# A nanobody against the charged and nonpolar surface of YtcD

This site on YtcD, a putative bacterial HTH-type transcriptional regulator, mixes arginines and glutamates with methionine, isoleucine, leucine and valine. A binder has to cover the nonpolar groups without leaving the neighbouring charges cut off from water and unpaired. All structures and binding changes here come from computation, not measurement.

Target sequence: MSKKILKKSRESYERLEQVIGCKWSVSVLEAIRMGINRPGALERSIEGISAKILSERLRKLTAYGLLDKHAFAEVPPRTEYVLTKTGESLVEIISRIQELDKEIHEAQ

Starting nanobody: DVQLVESGGGLVQAGGSLRLSCAASGFTFSDYAMFWGRQAPGKGREWVSDIYRSSRLTAYASSVKGRFTISRDNAKNTLYLQMNNLKPEDTALYYCAKQSDTGRGNAIFSWGQGTQVTVSS

Computed backbone of the complex, before any changes:
């Protein structure tokens, strides 16, 4: 019983780690939270990210269910990414982790 | 044209409450994250709070967390800031802001003229 519970818990952590542990994944989520939701604008706002890496991160975050992709048939075509309900929850958790990190740093 | 008009400021005693409003026009309000900022006399601008387009994701500066509540009414194109237990340190010009969707690496904001909040001791 306890081994099954620990294995299940580790698997859930490992999946989330695979998604948000990649370089720039948190930056992408935070930029979208701030309203920067088009691929071109994201690439310009996130220092050091390439278009190829950004595209991969957006695909992964969308496949995991943290983002929704909205495509608009315009000339030129417009694509926007928004946080899902789960994505909003994750961004809030990340914000709490960052607040904790600040508290730890300041206590030292 | 993007237009943000703040209201609801005034003079209030310490411990009191105020509710600020920001009327938005010239863009699809429900598509944007919205922000409150403030600027005290002789100080730089300070981020106060923001709210995502869905209204469920909010964030606050540590100095106001637990006392201020950001909310929005997407049907009325209006952003709100409920300010409770006000302190003299909260005295500032309060303004709302909208993030531009055409930023060039740094965040670009359209923001209003502001509404003055003065908290007497």
């Amino acid at each position: 019983m306890s081994k099954k519970i620990l294995k299940k818990s580790r698997e859930s952590y490992e999946r989330l780690e695979q998604v948000i542990g990649c370089k720039w994944s948190v930056s992408v989520l935070e930029a979208i939270r701030m309203g920067i939701n088009r691929p071109g604008a994201l690439e310009r706002s996130i220092e050091g990210i390439s278009a190829k890496i950004l595209s991969e991160r957006l695909r992964k975050l969308t496949a995991y269910g943290l983002l929704d992709k909205h495509a608009f048939a315009e000339v030129p075509p417009r694509t926007e990414y928004v946080l899902t309900k789960t994505g909003e929850s994750l961004v809030e958790i990340i914000s709490r982790i960052q607040e904790l990190d600040k508290e730890i740093h300041e206590a030292q | 044209d993007v237009q943000l008009v703040e209201s609801g400021g005034g003079l209030v005693q310490a411990g009191g409450s105020l509710r600020l409003s920001c009327a938005a026009s010239g863009f699809t309000f429900s598509d944007y994250a919205m922000f409150w900022g403030r600027q005290a006399p002789g100080k730089g601008r300070e981020w106060v709070s923001d709210i995502y387009r869905s209204s469920r994701l909010t964030a606050y500066a540590s100095s106001v967390k637990g006392r201020f509540t950001i909310s929005r009414d997407n049907a009325k194109n209006t952003l709100y800031l409920q300010m409770n237990n006000l302190k003299p340190e909260d005295t500032a010009l309060y303004y709302c802001a909208k993030q531009s969707d055409t930023g060039r690496g740094n965040a670009i904001f359209s923001w209003g003229q502001g509404t003055q909040v003065t908290v007497s001791s």

Numbering runs sequentially along each chain, with no antibody scheme. Target residues are always labelled as such, and all others belong to the binder.

In the starting design, the initial running best, CDR2 lies across target R33 and E88, and framework K65 pairs with target E99. CDR1 meets target M34, while CDR3 reaches from target G35 and I36 to target R44.

## CDR3 along the target loop

Candidate 1 is Q99I + D101A. Q99 rests against target G35 and I36, and D101 sits near the like charge of target E80. Predicted affinity falls sharply. No reliable pose emerges, so contacts cannot explain why removing an apparent repulsion fails to pay off here.

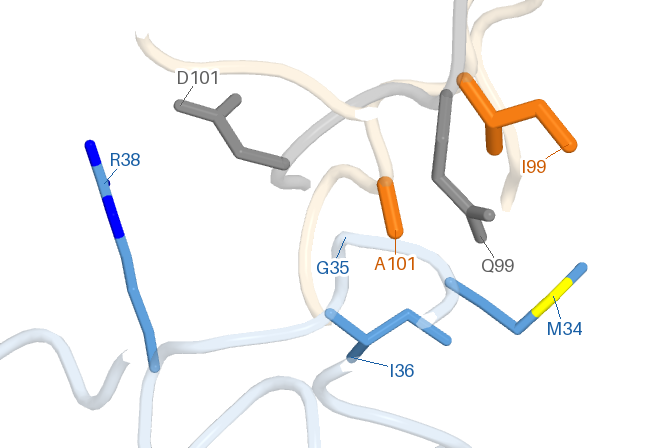
Q99I + D101A overlaid on the starting pose, with old side chains gray, new ones orange, and target M34, G35, I36 and R38 blue. In every panel, a dashed line is a polar contact in that particular model; only those that persist from model to model count as bonds in the text.

Candidate 2, D101A + R104Q + A107V, removes the same aspartate along with R104, which grazes target R44, and A107, which has no lasting partner. Again predicted affinity falls a long way. The binder's placement is uncertain, and no single replacement can be blamed.

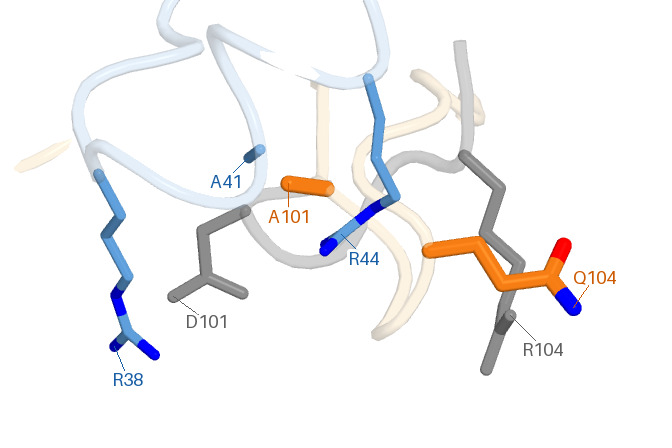
R104Q and D101A on the starting pose, near target R38, A41 and R44.

## CDR2 between target R33 and E88

Candidate 3 carries Y52M + R53L + G103E. Y52 lies against target R33, L83 and E88 and hydrogen-bonds to the target L83 backbone. R53 touches target V82, and the G103 backbone bonds to target R44. The result is a large fall in predicted affinity, with no dependable pose. Methionine's lack of a ring and hydroxyl may contribute, as may the loss of glycine's flexibility.

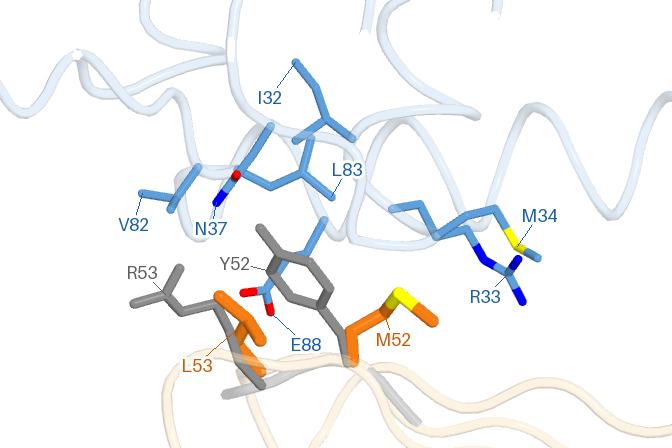
Y52M and R53L on the starting pose, near target R33, V82, L83 and E88.

In candidate 4, D50T + R56Q + R104K, the replaced residues form salt bridges (D50 with target R33, R56 with target E88) or brush target R44 (R104). Predicted affinity falls steeply. The new contacts are unresolved, but neutral threonine and glutamine cannot form ion pairs, a plausible cost.

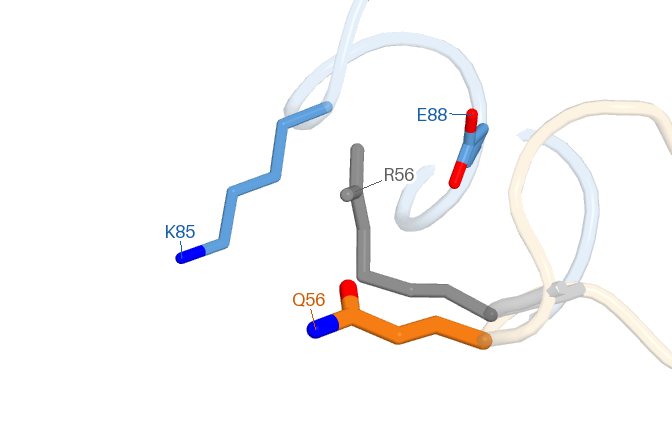
R56Q on the starting pose, beside target K85 and E88.

Candidate 5, D50L + Y52F + R56G, alters the same bridging residues and the tyrosine bonded to target L83. Predicted affinity falls far below the running best, and the pose is unsettled. Keeping an aromatic ring apparently cannot make up for losing these polar groups together.

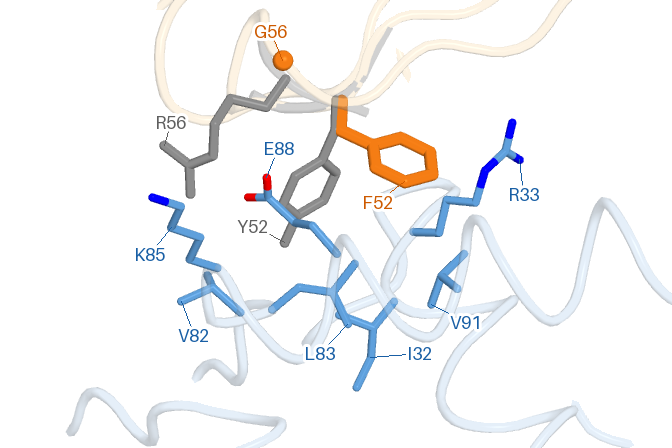
Y52F and R56G on the starting pose, near target R33, L83, K85 and E88.

Candidate 6 combines D50F + S54K + R104G. D50 pairs with target R33, S54 hydrogen-bonds to target E88, and R104 skims target R44. A heavy fall in predicted affinity follows, without a trustworthy structure. Every candidate lacking D50 fares badly, which suggests that its charge matters, although none changes it alone.

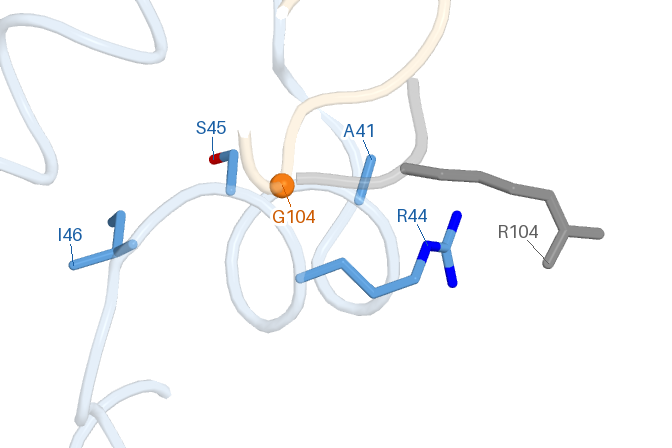
R104G on the starting pose, near target A41, R44, S45 and I46.

## CDR1 and CDR3 around target M34 and R44

Candidate 7 is R104Q + A107V, where the arginine only grazes target R44 and the alanine has no steady contact. Predicted affinity falls sharply, and no clear pose remains. Such sparse starting contacts do not explain the loss.

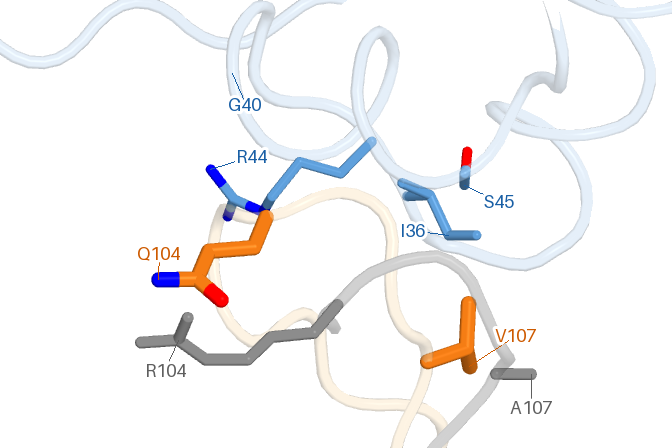
R104Q + A107V on the starting pose, near target I36, G40, R44 and S45.

Candidate 8, F35M + G103A, replaces the ring resting on target M34 and the glycine whose backbone bonds to target R44. There is a large fall in predicted affinity. With the placement in doubt, poorer coverage of the target methionine and strain in CDR3 are both only possibilities.

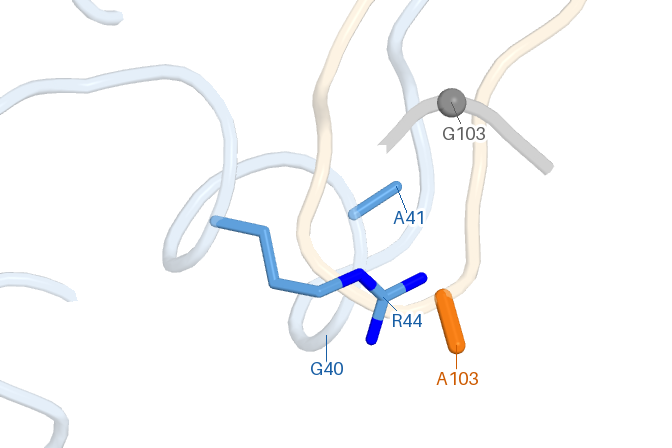
G103A on the starting pose, beside target G40, A41 and R44.

Candidate 9 makes S54N + Q99F + R104E. S54 bonds to target E88, Q99 lies on target G35 and I36, and R104 lightly touches target R44. Predicted affinity falls steeply, leaving no credible pose. Phenylalanine may be too bulky for the target loop, but the altered hydrogen bonding and reversed charge could also be responsible.

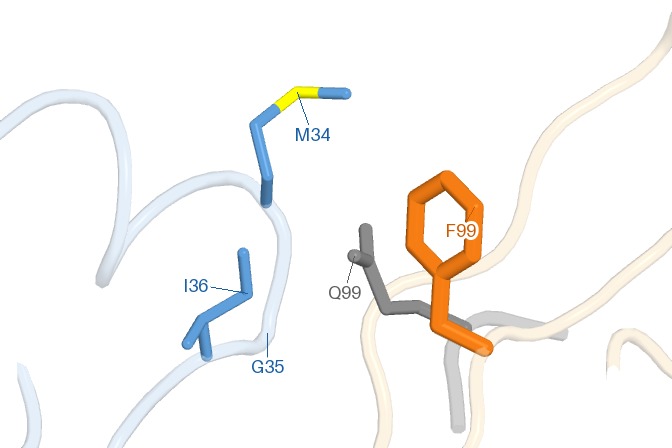
Q99F on the starting pose, beside target M34, G35 and I36.

Candidate 10, F35H + Q99M, changes the side chains covering target M34, G35 and I36. Here too predicted affinity falls greatly. The geometry is unresolved, though polar histidine is probably a poorer neighbour for the target methionine than phenylalanine is.

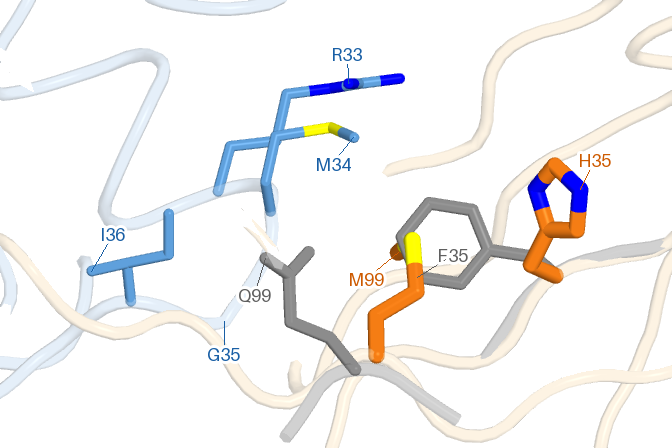
F35H + Q99M on the starting pose, near target R33, M34, G35 and I36.

With F35L + Y52M, candidate 11 exchanges the rings that meet target M34 and target R33, L83 and E88, respectively. Predicted affinity falls by a wide margin, and the binder cannot be placed reliably. Hydrophobicity alone may not substitute for a flat aromatic surface at one or both positions.

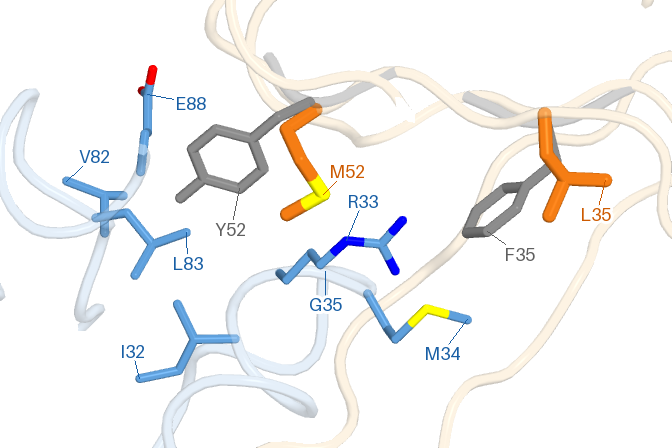
F35L + Y52M on the starting pose, near target R33, M34, L83 and E88.

Candidate 12 is R56K + Q99M + G105Y. R56 bridges to target E88, Q99 meets target G35 and I36, and G105 brushes target R44. Predicted affinity falls, though less severely than in the preceding candidates. Lysine preserves the positive charge, which might soften the loss, but the pose is too uncertain to tell.

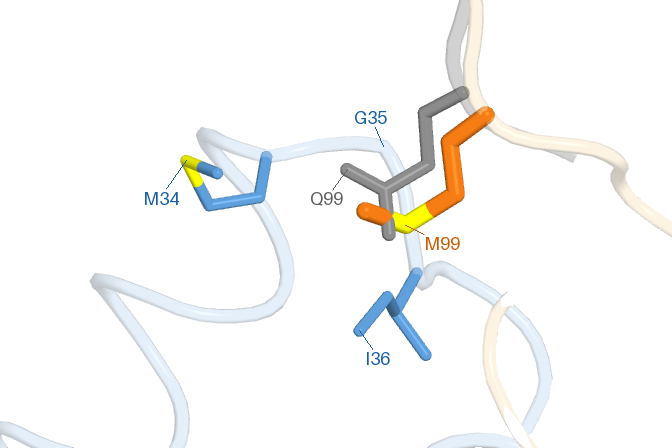
Q99M beside target M34, G35 and I36.

Candidate 13 joins Q99I + R104Q + A107V. Q99 rests on target G35 and I36, R104 skims target R44, and A107 has no regular partner. Predicted affinity rises, and this becomes the running best.

I99 packs against target M34 and I36, the Q104 backbone hydrogen-bonds to target R44, and V107 grazes target A41 and S45. D101 now lies against target R38 and is no longer close to target E80, while G103 loses its bond to target R44. Only Q99I separates this design from candidate 7, so isoleucine makes the difference in this background, probably by fitting its branched hydrocarbon to the nonpolar patch. Candidate 1 shows that it does not help in every combination.

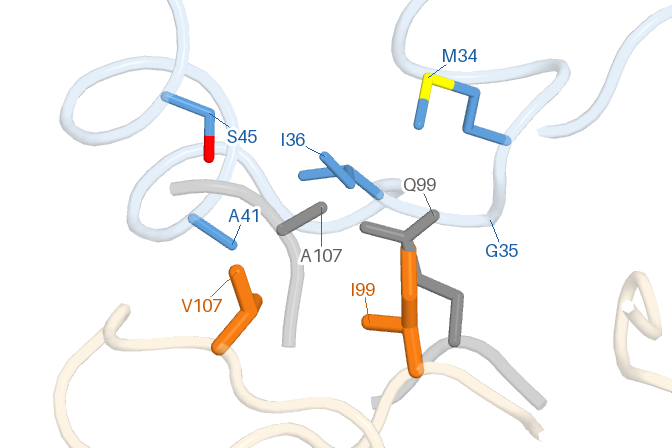
Q99I and A107V with target M34, G35, I36, A41 and S45.

## CDR3 near target R38 and the flanks of CDR2

Candidate 14 adds D101A + N106G to the new running best, in which D101 forms a salt bridge with target R38 and N106 hydrogen-bonds to target R44. Predicted affinity falls sharply, with no dependable pose. Giving up both polar attachments at once may leave CDR3 poorly anchored.

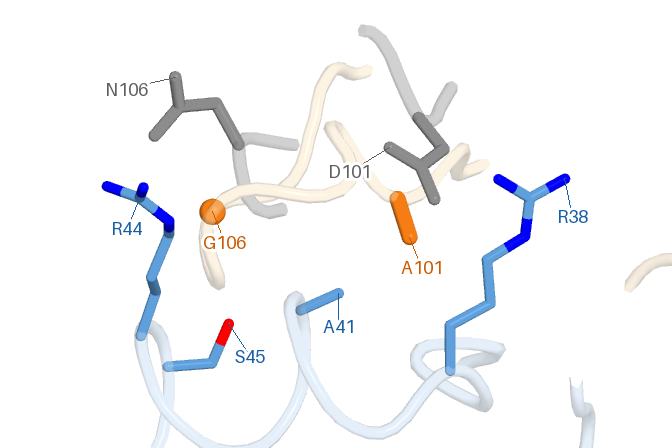
D101A + N106G on the pose of candidate 13, near target R38, A41, R44 and S45.

Candidate 15, S55G + N106G, replaces a serine with no steady target contact and the asparagine bonded to target R44. Predicted affinity rises, and both replacements join the running best. G106 only brushes target R44, G55 has no regular partner, and L57 regains the contact with target E88 seen at the start. The contacts explain little, although glycine may let either loop adopt a more comfortable backbone shape.

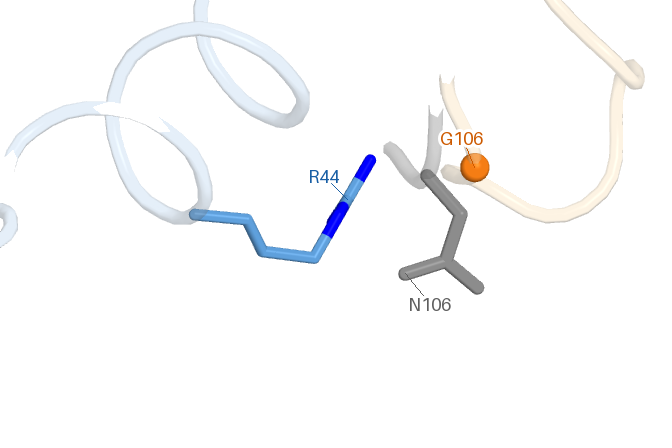
N106G beside target R44.

Candidate 16 is A59L + D101A. A59 scarcely reaches target R33, while D101 lies against target R38 and pairs with its charge. A rise in predicted affinity makes this the running best.

L59 presses against target R33 and S95, and A101 stays against target R38, now with a backbone hydrogen bond. I99 loses contact with target I36, and a G105 backbone bond to target R44 disappears. Leucine plausibly covers the hydrocarbon stem of target R33. Because D101A also appears in candidates 1, 2 and 14, its acceptance here may depend on that added packing or on the replacements already carried forward.

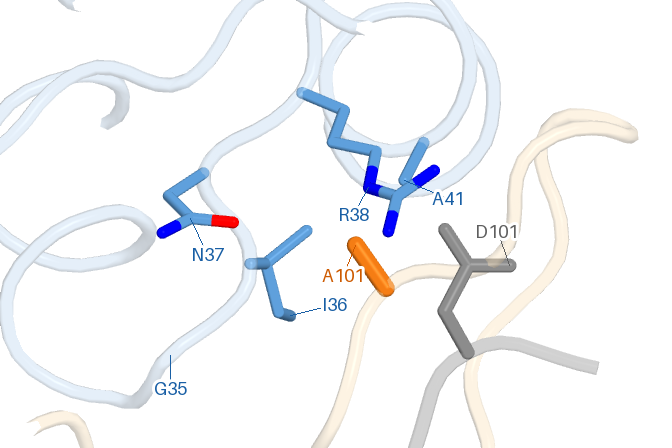
D101A with target G35, I36, N37, R38 and A41.

Candidate 17 is L57K + A101Y. L57 nestles among target R33, E88, V91 and E92, and A101 touches target R38 and bonds to it through the backbone. Predicted affinity falls steeply, and the new contacts cannot be assigned. Lysine may be costly to bury despite the nearby glutamates, or tyrosine may crowd the target loop.

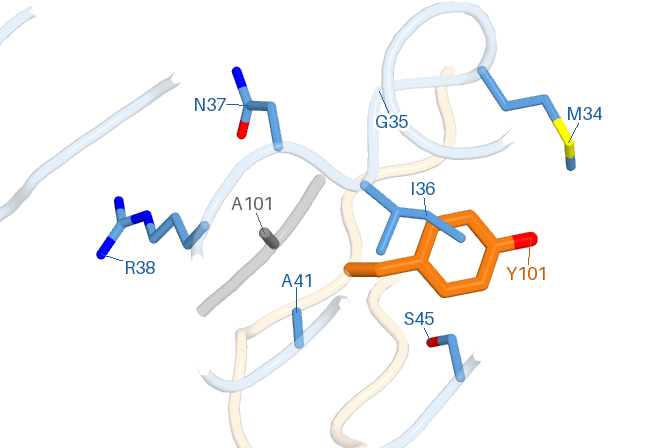
A101Y on the pose of candidate 16, near target I36, N37, R38 and A41.

## The whole interface

Candidate 16 is the best design overall, with a confidently modelled interface and predicted affinity far above that of the start. It carries S55G + A59L + Q99I + D101A + R104Q + N106G + A107V.

Final nanobody: DVQLVESGGGLVQAGGSLRLSCAASGFTFSDYAMFWGRQAPGKGREWVSDIYRSGRLTLYASSVKGRFTISRDNAKNTLYLQMNNLKPEDTALYYCAKISATGQGGVIFSWGQGTQVTVSS

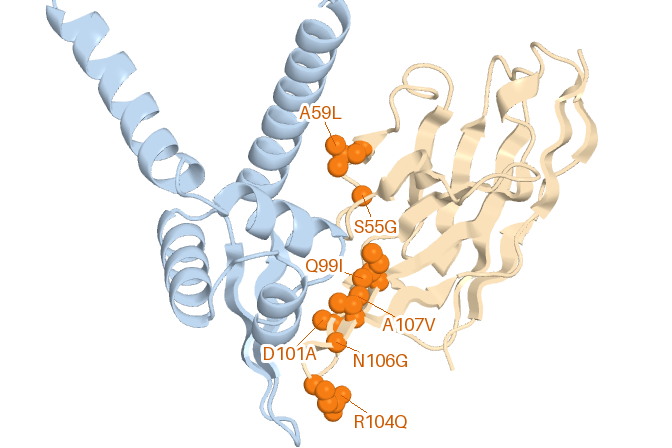
The final complex, with the target pale blue, the binder pale orange, and side chains that differ from the start as orange spheres.

The predictions favor complementary polar groups in and beside CDR2: acidic D50 for target R33, S54 and basic R56 for target E88, and K65 for target E99. They also favor keeping aromatic F35 on target M34, and Y52, which both packs and bonds to the target L83 backbone. Leucines at 57 and 59 extend the packing around target R33.

In CDR3, the preferred combination places branched nonpolar I99 and V107 on target M34 and I36, respectively, with small A101 and neutral Q104 making backbone hydrogen bonds to target R38 and R44. Glycines at 55 and 106 are favored as a pair.

The predictions disfavor combinations that strip the CDR2 salt bridges, replace F35, Y52 or G103, or put a charge at 57 together with a large ring at 101. Since every candidate changes several residues, these preferences apply to sets of side chains, and a replacement is best judged alongside the ones it accompanies.